A glutamine set in a β-strand, surrounded by aromatic and aliphatic side chains, is the most distinctive residue of this site. It belongs to the target, a DUF1795 domain-containing protein from Pirellulaceae. All structures and outcomes here came from computational assessment of the interface, and none from experiment.

Target sequence: MPATFDEFGLRFLYPDNWTSVVDEEEAGNSATLQLPSGGFCSIVRDQSQNLDEQLVDEIRDAIIAEYNEVESEILPIDQFFDNGLAVDLKFYYLDLLVMLRTIVTRIAGQRFVIQIQSESRDFDANEMVFAAILKQLRECDPSDE

Starting minibinder, 89 residues: DDDDAANEAKDAKYSPLTRFFLRLMRRSARAMVRARESGEAERARASMARAKEMVREVDREVARAEREGDGGRTVTEIKEEVAERWRAQ

The binder's helix 2 lay across that glutamine, target Gln117, while helices 3 and 4 reached the target's N-terminal strands and C-terminal helix. Each trial changed the best design so far, called the incumbent.

## Trial 1: M48N

M48N, in helix 3, left predicted affinity about the same. The methionine had rested against target Asn126, and the asparagine hydrogen-bonded to it instead. Trading packing for a polar contact seemed an even exchange, and the starting design remained the incumbent.

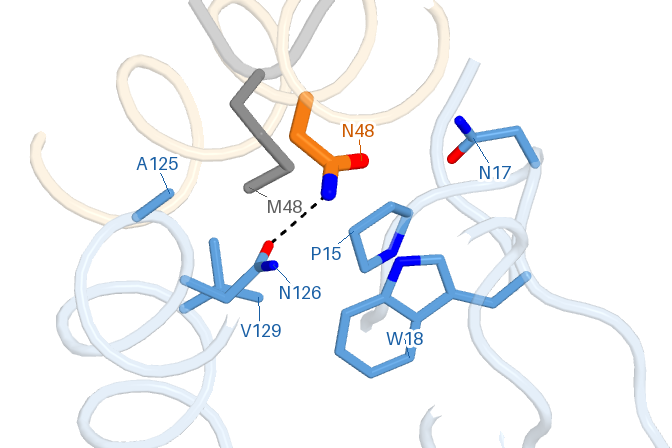
M48N near target Pro15, Asn126 and Val129, with the old side chain gray, the new one orange and target residues blue. In every panel, a dashed line is a polar contact in that particular model; the text follows the consensus of the predictions, so the two can differ.

## Trial 2: M25Q and M54F

With M25Q and M54F, the design was predicted to bind better and became the incumbent. In helix 2, Gln25 kept methionine's contacts with target Ile63, Tyr67 and Gln117, lost Phe91, and added hydrogen bonds to Tyr67 and Gln117. An amide suits such polar groups within a greasy patch. In helix 3, Phe54 covered target Leu13 as well as Pro2. Either change could have supplied the gain.

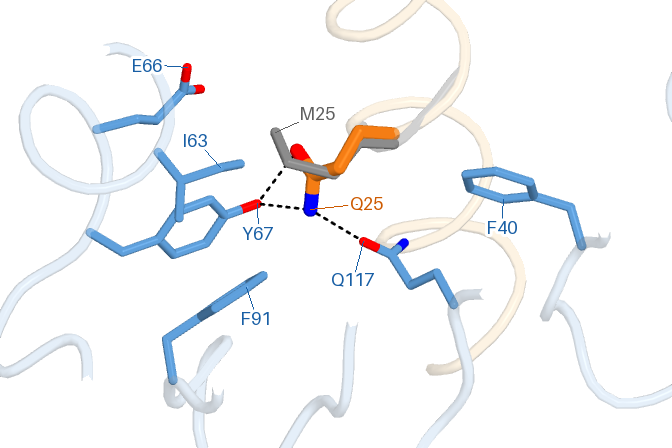
M25Q among target Ile63, Tyr67, Phe91 and Gln117.

## Trial 3: A51Y

A51Y was computed to be favorable and was carried forward. This helix 3 alanine had touched only target Pro15. Tyrosine also reached Met1, Pro2, Tyr14 and Val129 of the target, and hydrogen-bonded to its backbone at Leu13 and Tyr14. The ring probably filled unused space while placing its hydroxyl against the strand.

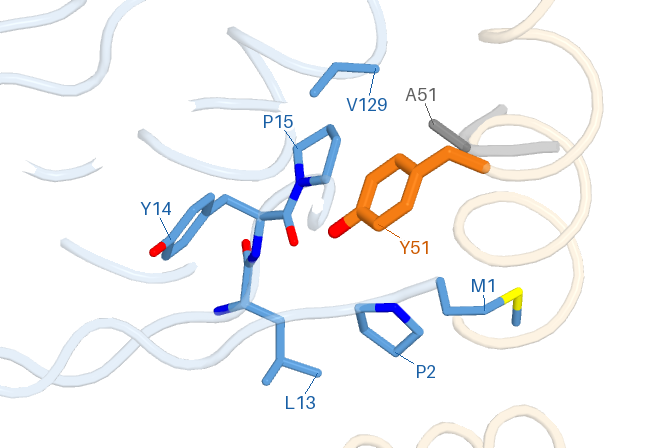
A51Y beside target Pro2, Leu13, Tyr14, Pro15 and Val129.

## Trial 4: L17F

L17F made no clear difference to predicted binding and was not kept. Both side chains at this helix 2 position met target Val44 and Val113, but the ring touched Ile59 in place of Leu55. The patch apparently accepted either hydrophobic shape.

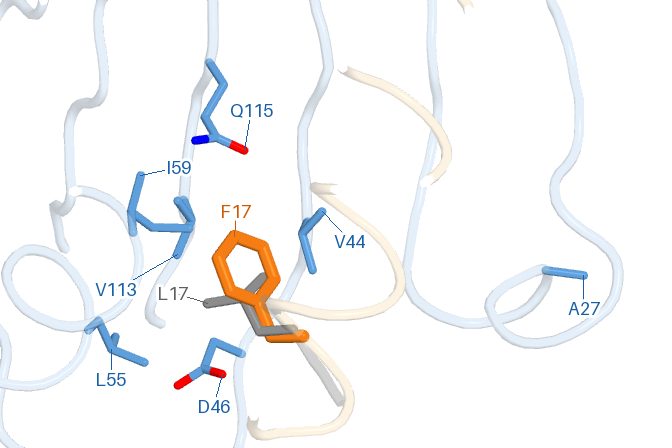
L17F near target Val44, Leu55, Ile59 and Val113.

## Trial 5: A31V

A31V, in helix 2, was computed to be neutral, so alanine stayed. Each residue lay against target Gly38, and valine's extra methyl groups found no further partner.

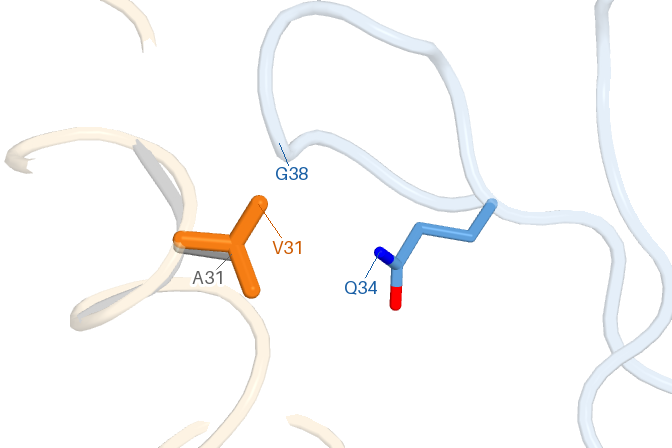
A31V beside target Gln34 and Gly38.

## Trial 6: F20Y

Predicted affinity held steady with F20Y, and the incumbent stood. The helix 2 ring still touched target Asp23, Ser30 and Val44, and now reached Glu25 and hydrogen-bonded to Ser30 and Thr32. Those bonds may only have repaid the cost of taking the hydroxyl out of water.

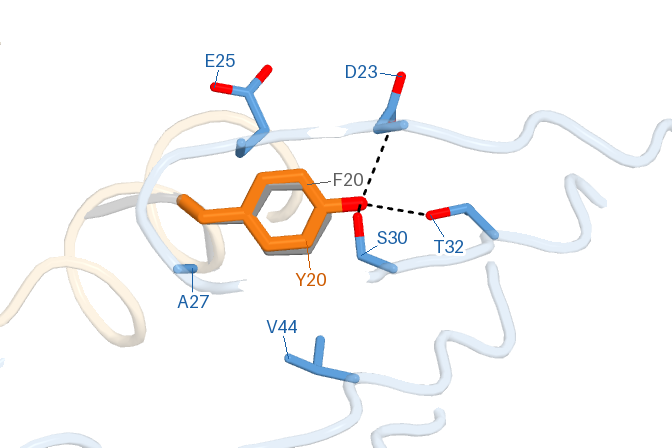
F20Y near target Asp23, Glu25, Ser30, Thr32 and Val44.

## Trial 7: L24I and R56K

L24I with R56K was expected neither to help nor to hurt, and both were dropped. In helix 2, Ile24 retained target Phe40 but lost Thr32. In helix 3, Lys56 leaned on target Met128 as arginine had, consistent with their similar aliphatic stems.

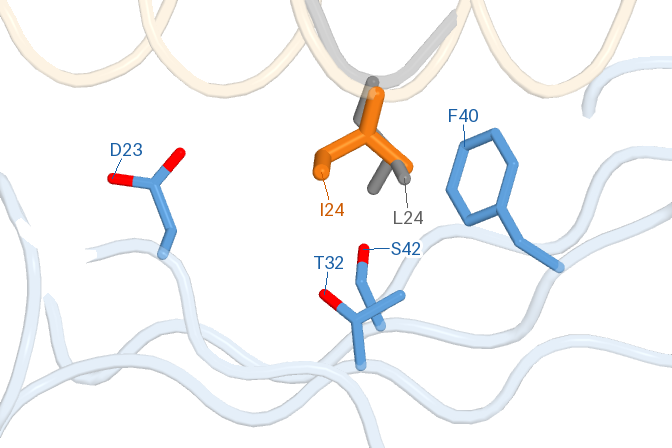
L24I beside target Thr32, Phe40 and Ser42.

## Trial 8: A29L and E80I

Predicted affinity was lower with A29L and E80I, which were discarded. In helix 2, Leu29 extended alanine's contact with target Tyr93 to Tyr67, Phe91 and Val98, but binder Gln25 lost packing and a hydrogen bond with target Gln117. In helix 4, Ile80 gave up glutamate's salt bridge to target Arg11. Crowding, the lost charge pair or both may have outweighed the new packing.

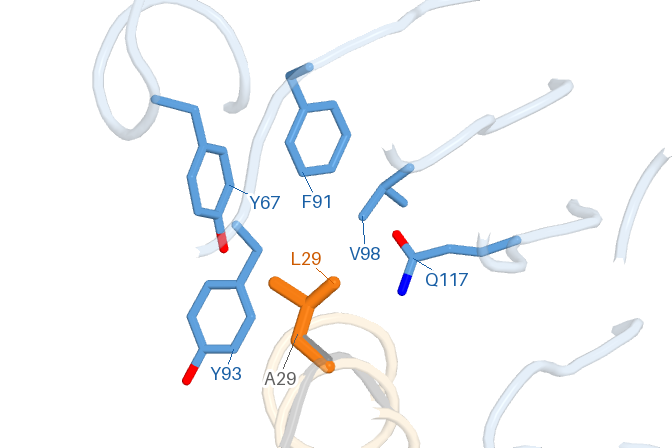
A29L among target Tyr67, Phe91, Tyr93, Val98 and Gln117.

## Trial 9: F20I and R30M

The design with F20I and R30M, both in helix 2, was predicted to bind about as well as the incumbent, which stayed. Ile20 touched target Glu26 instead of Asp23, Ser30 and Val44, suggesting that the ring was dispensable. Binder position 30 only grazed target Tyr93 with either side chain.

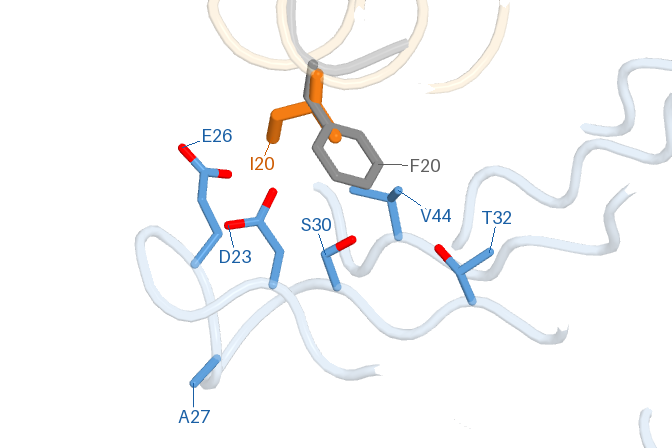
F20I near target Asp23, Glu26, Ser30 and Val44.

## Trial 10: R45D and R87M

Together, R45D and R87M were computed to be unfavorable and were not adopted. In helix 3, Arg45 had touched target Ala125, whereas aspartate found no lasting partner. In helix 4, Arg87 had hydrogen-bonded to target Thr4 and the Pro2 backbone; methionine, whose side chain cannot donate such bonds, rested on Met1. Binder Tyr51 also lost its bond to target Tyr14. The cost could not be assigned to one change.

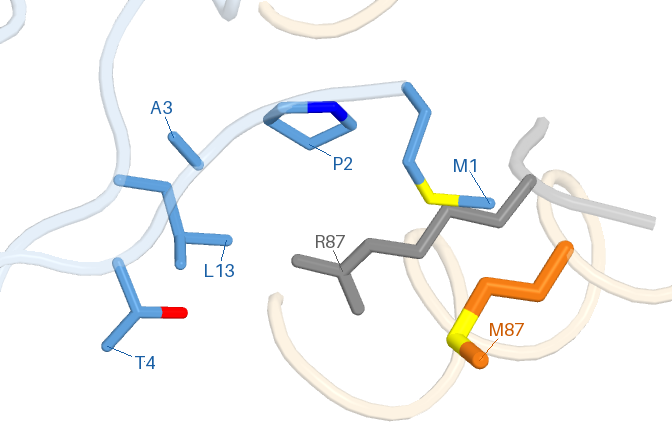
R87M beside target Met1, Pro2 and Thr4.

## Trial 11: F21V

F21V left predicted affinity essentially unchanged, and phenylalanine was retained. This helix 2 valine kept target Ile59 and Gln115 but no longer reached Phe40, Ile63 or Leu100, and binder Gln25 lost a hydrogen bond to target Gln117. The contacts did not explain why these losses were tolerated.

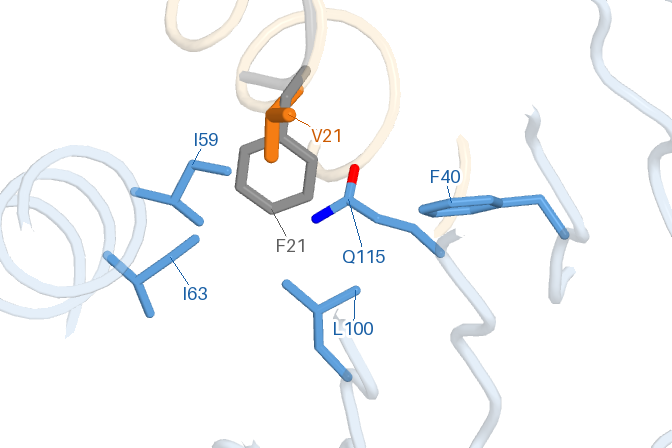
F21V among target Phe40, Ile59, Ile63, Leu100 and Gln115.

## Trial 12: S28T and V75N

S28T and V75N had a neutral computed effect and were set aside. In helix 2, Thr28 preserved serine's contact with target Phe40 and its hydrogen bond to Gln117, but not the bond to the Gly38 backbone. In helix 4, Asn75 bonded to target Glu139, which valine had hardly reached. Gain and loss may have cancelled.

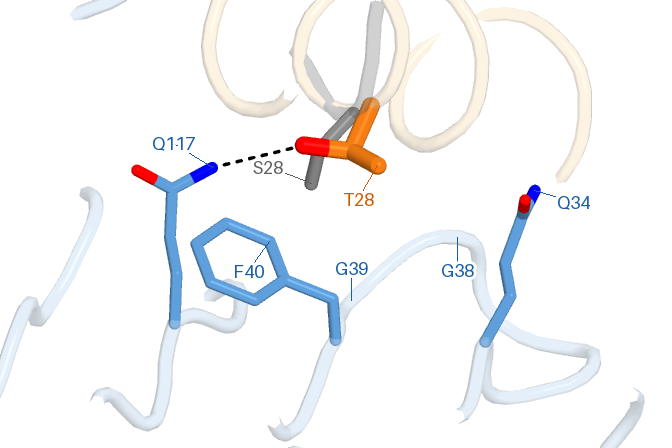
S28T near target Gly38, Phe40 and Gln117.

## Trial 13: R45H and Y51M

R45H with Y51M was expected to hurt binding, so neither helix 3 change was kept. His45 exchanged contact with target Ala125 for packing and a hydrogen bond with Asp122. Met51 still met target Tyr14, Pro15 and Val129, but lost Met1, Pro2 and the backbone hydrogen bonds. Given trial 3, removing tyrosine was a plausible cause, although histidine may have contributed.

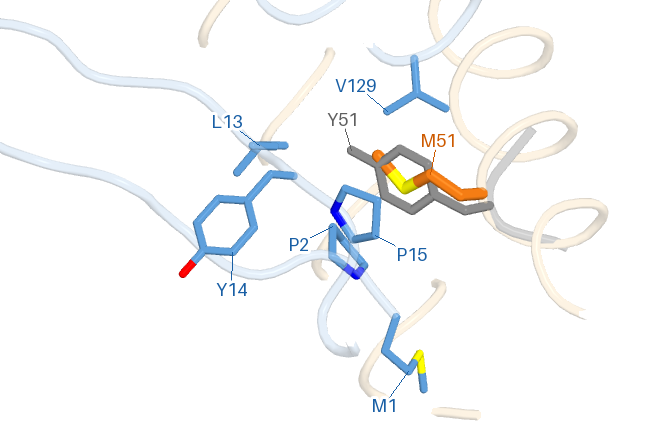
Y51M beside target Pro2, Leu13, Tyr14, Pro15 and Val129.

## Trial 14: K52L and V75K

Predicted binding was similar after K52L and V75K, leaving the incumbent in place. In helix 3, Leu52 kept target Met128 and added Val129, but forfeited lysine's hydrogen bond to the Ala125 backbone. Binder Tyr51 also lost its bond to target Tyr14. In helix 4, Lys75 scarcely reached target Glu139 despite their opposite charges.

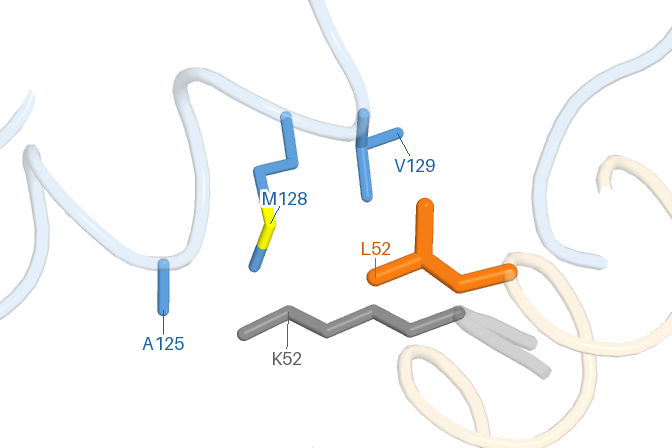
K52L near target Ala125, Met128 and Val129.

## Trial 15: M48A and K79R

Predicted affinity was higher with M48A and K79R, and this design became the incumbent. In helix 4, Arg79 lay against target Leu13 and Gln136 as lysine had, replacing a hydrogen bond to Gln136 with a salt bridge to Glu139. In helix 3, Ala48 surrendered methionine's packing against target Pro15, Trp18 and Val129, while binder Ala44 gained target Ser37. The charge pair or a resettling of helix 3 might have helped, but neither change was tested alone.

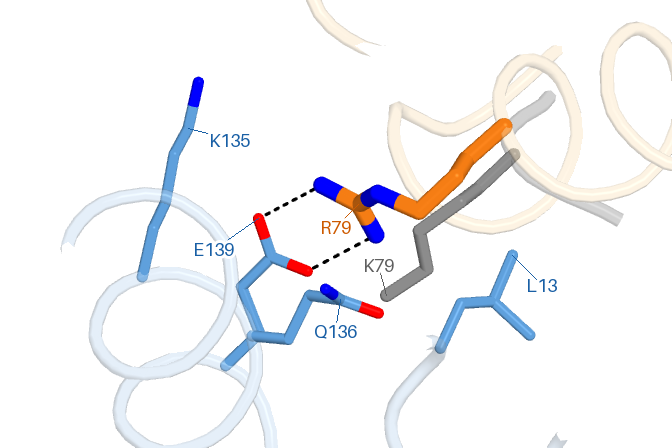
K79R beside target Leu13, Gln136 and Glu139.

## Trial 16: A44S

A44S, in helix 3, did not appreciably shift predicted affinity and was dropped. Serine sat against target Pro36 and Ser37 just as alanine had, and its hydroxyl made no hydrogen bond to that loop.

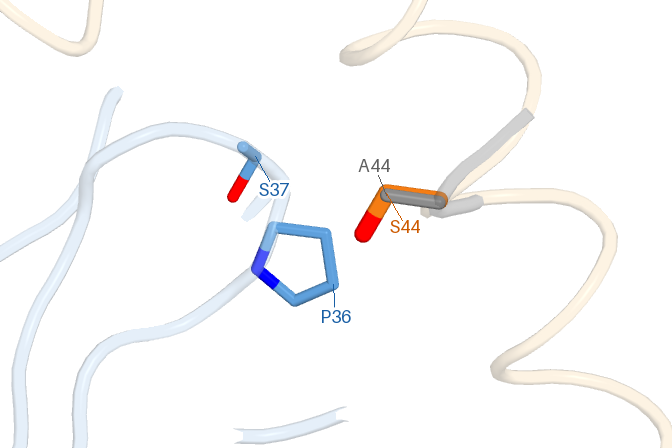
A44S beside target Pro36 and Ser37.

## Trial 17: A29V and R79F

The pair A29V and R79F was computed to be neutral and was not carried forward. Val29, like alanine, touched only target Tyr93. Phe79 lost the salt bridge to target Glu139 but added Ala132 to Leu13 and Gln136, and binder Thr74 hydrogen-bonded to Glu139. These contacts may have compensated for the missing charge.

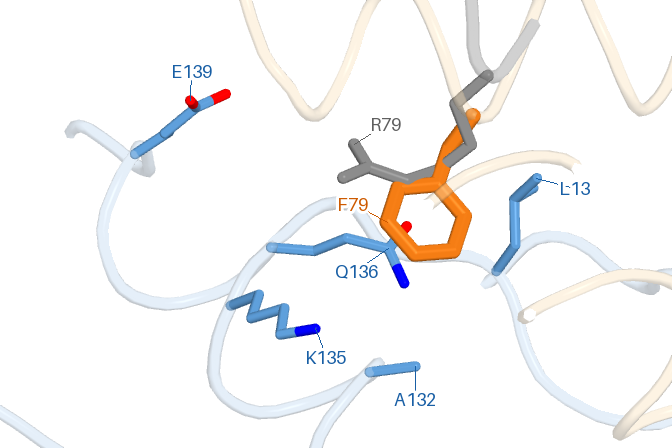
R79F near target Leu13, Ala132, Gln136 and Glu139.

## Trial 18: Y51Q and F54K

With Y51Q and F54K, the design was predicted to bind far worse and was discarded. Gln51 retained only target Pro15, losing Pro2, Tyr14, Val129 and the backbone hydrogen bond. Lys54 left target Pro2 and Leu13 and merely brushed Met1. Flexible polar side chains probably could not cover this largely nonpolar surface as the helix 3 rings had, though each change's share was unresolved.

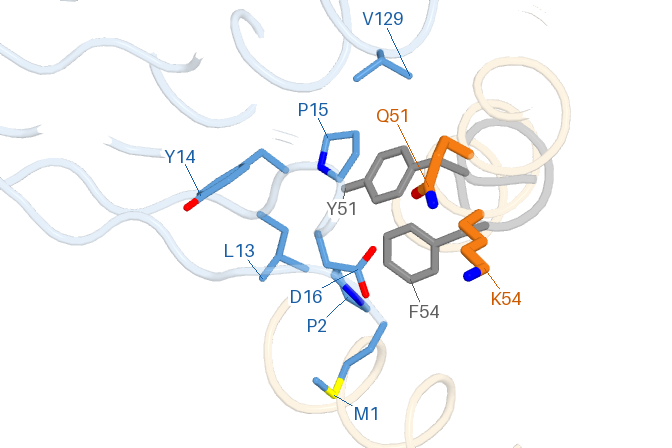
Y51Q and F54K near target Met1, Pro2, Leu13, Tyr14, Pro15 and Val129.

## Trial 19: A48M and R79F

A48M with R79F gave about the same predicted affinity, and the incumbent stayed. Met48 regained target Pro15, Trp18 and Val129, beyond alanine's reach, and Phe79 again traded target Glu139 for Ala132. Matching the incumbent therefore seemed to require neither the small residue at 48 nor the salt bridge from 79.

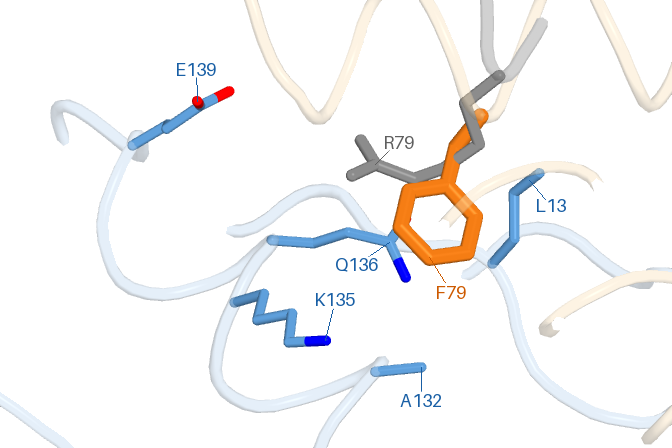
R79F beside target Leu13, Ala132, Lys135, Gln136 and Glu139.

## The final design

The best design came from trial 15. It carried M25Q, M48A, A51Y, M54F and K79R, had a confidently modelled interface, and was predicted to bind far better than the start.

Final sequence: DDDDAANEAKDAKYSPLTRFFLRLQRRSARAMVRARESGEAERARASAARYKEFVREVDREVARAEREGDGGRTVTEIREEVAERWRAQ

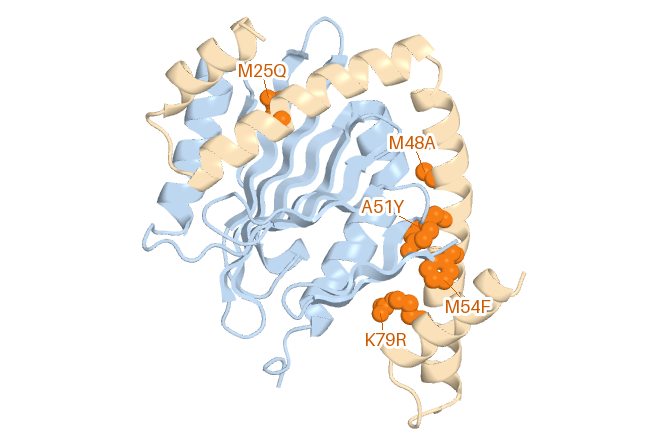
The final complex, with the target pale blue, the binder pale orange and side chains that differ from the start as orange spheres.

## What this target wants from a binder

The predictions favored aromatic residues on helix 3, facing the target's N-terminal strands. Binder Tyr51, which combined broad packing with hydrogen bonding to the target backbone, had the clearest support because it helped on its own. Phe54 beside it covered target Pro2 and Leu13.

On helix 2, the favored design placed polar Gln25 and Ser28 against target Gln117, flanked by hydrophobic residues at binder positions 17, 20, 21, 24 and 32. The first four tolerated other hydrophobic shapes, and the last was never varied. Position 29 accepted alanine or valine. On helix 4, arginine or phenylalanine served at 79, alongside Glu80 paired with target Arg11 and Arg87 bonded to target Pro2 and Thr4.

The predictions argued most strongly against replacing both helix 3 rings with flexible polar residues. They also disfavored A29L with E80I, R45D with R87M, and R45H with Y51M, so keeping a small residue at 29 and retaining Arg45, Glu80 and Arg87 was the cautious choice. An added hydrogen bond alone, as at binder positions 20 and 48, was not enough to raise predicted affinity.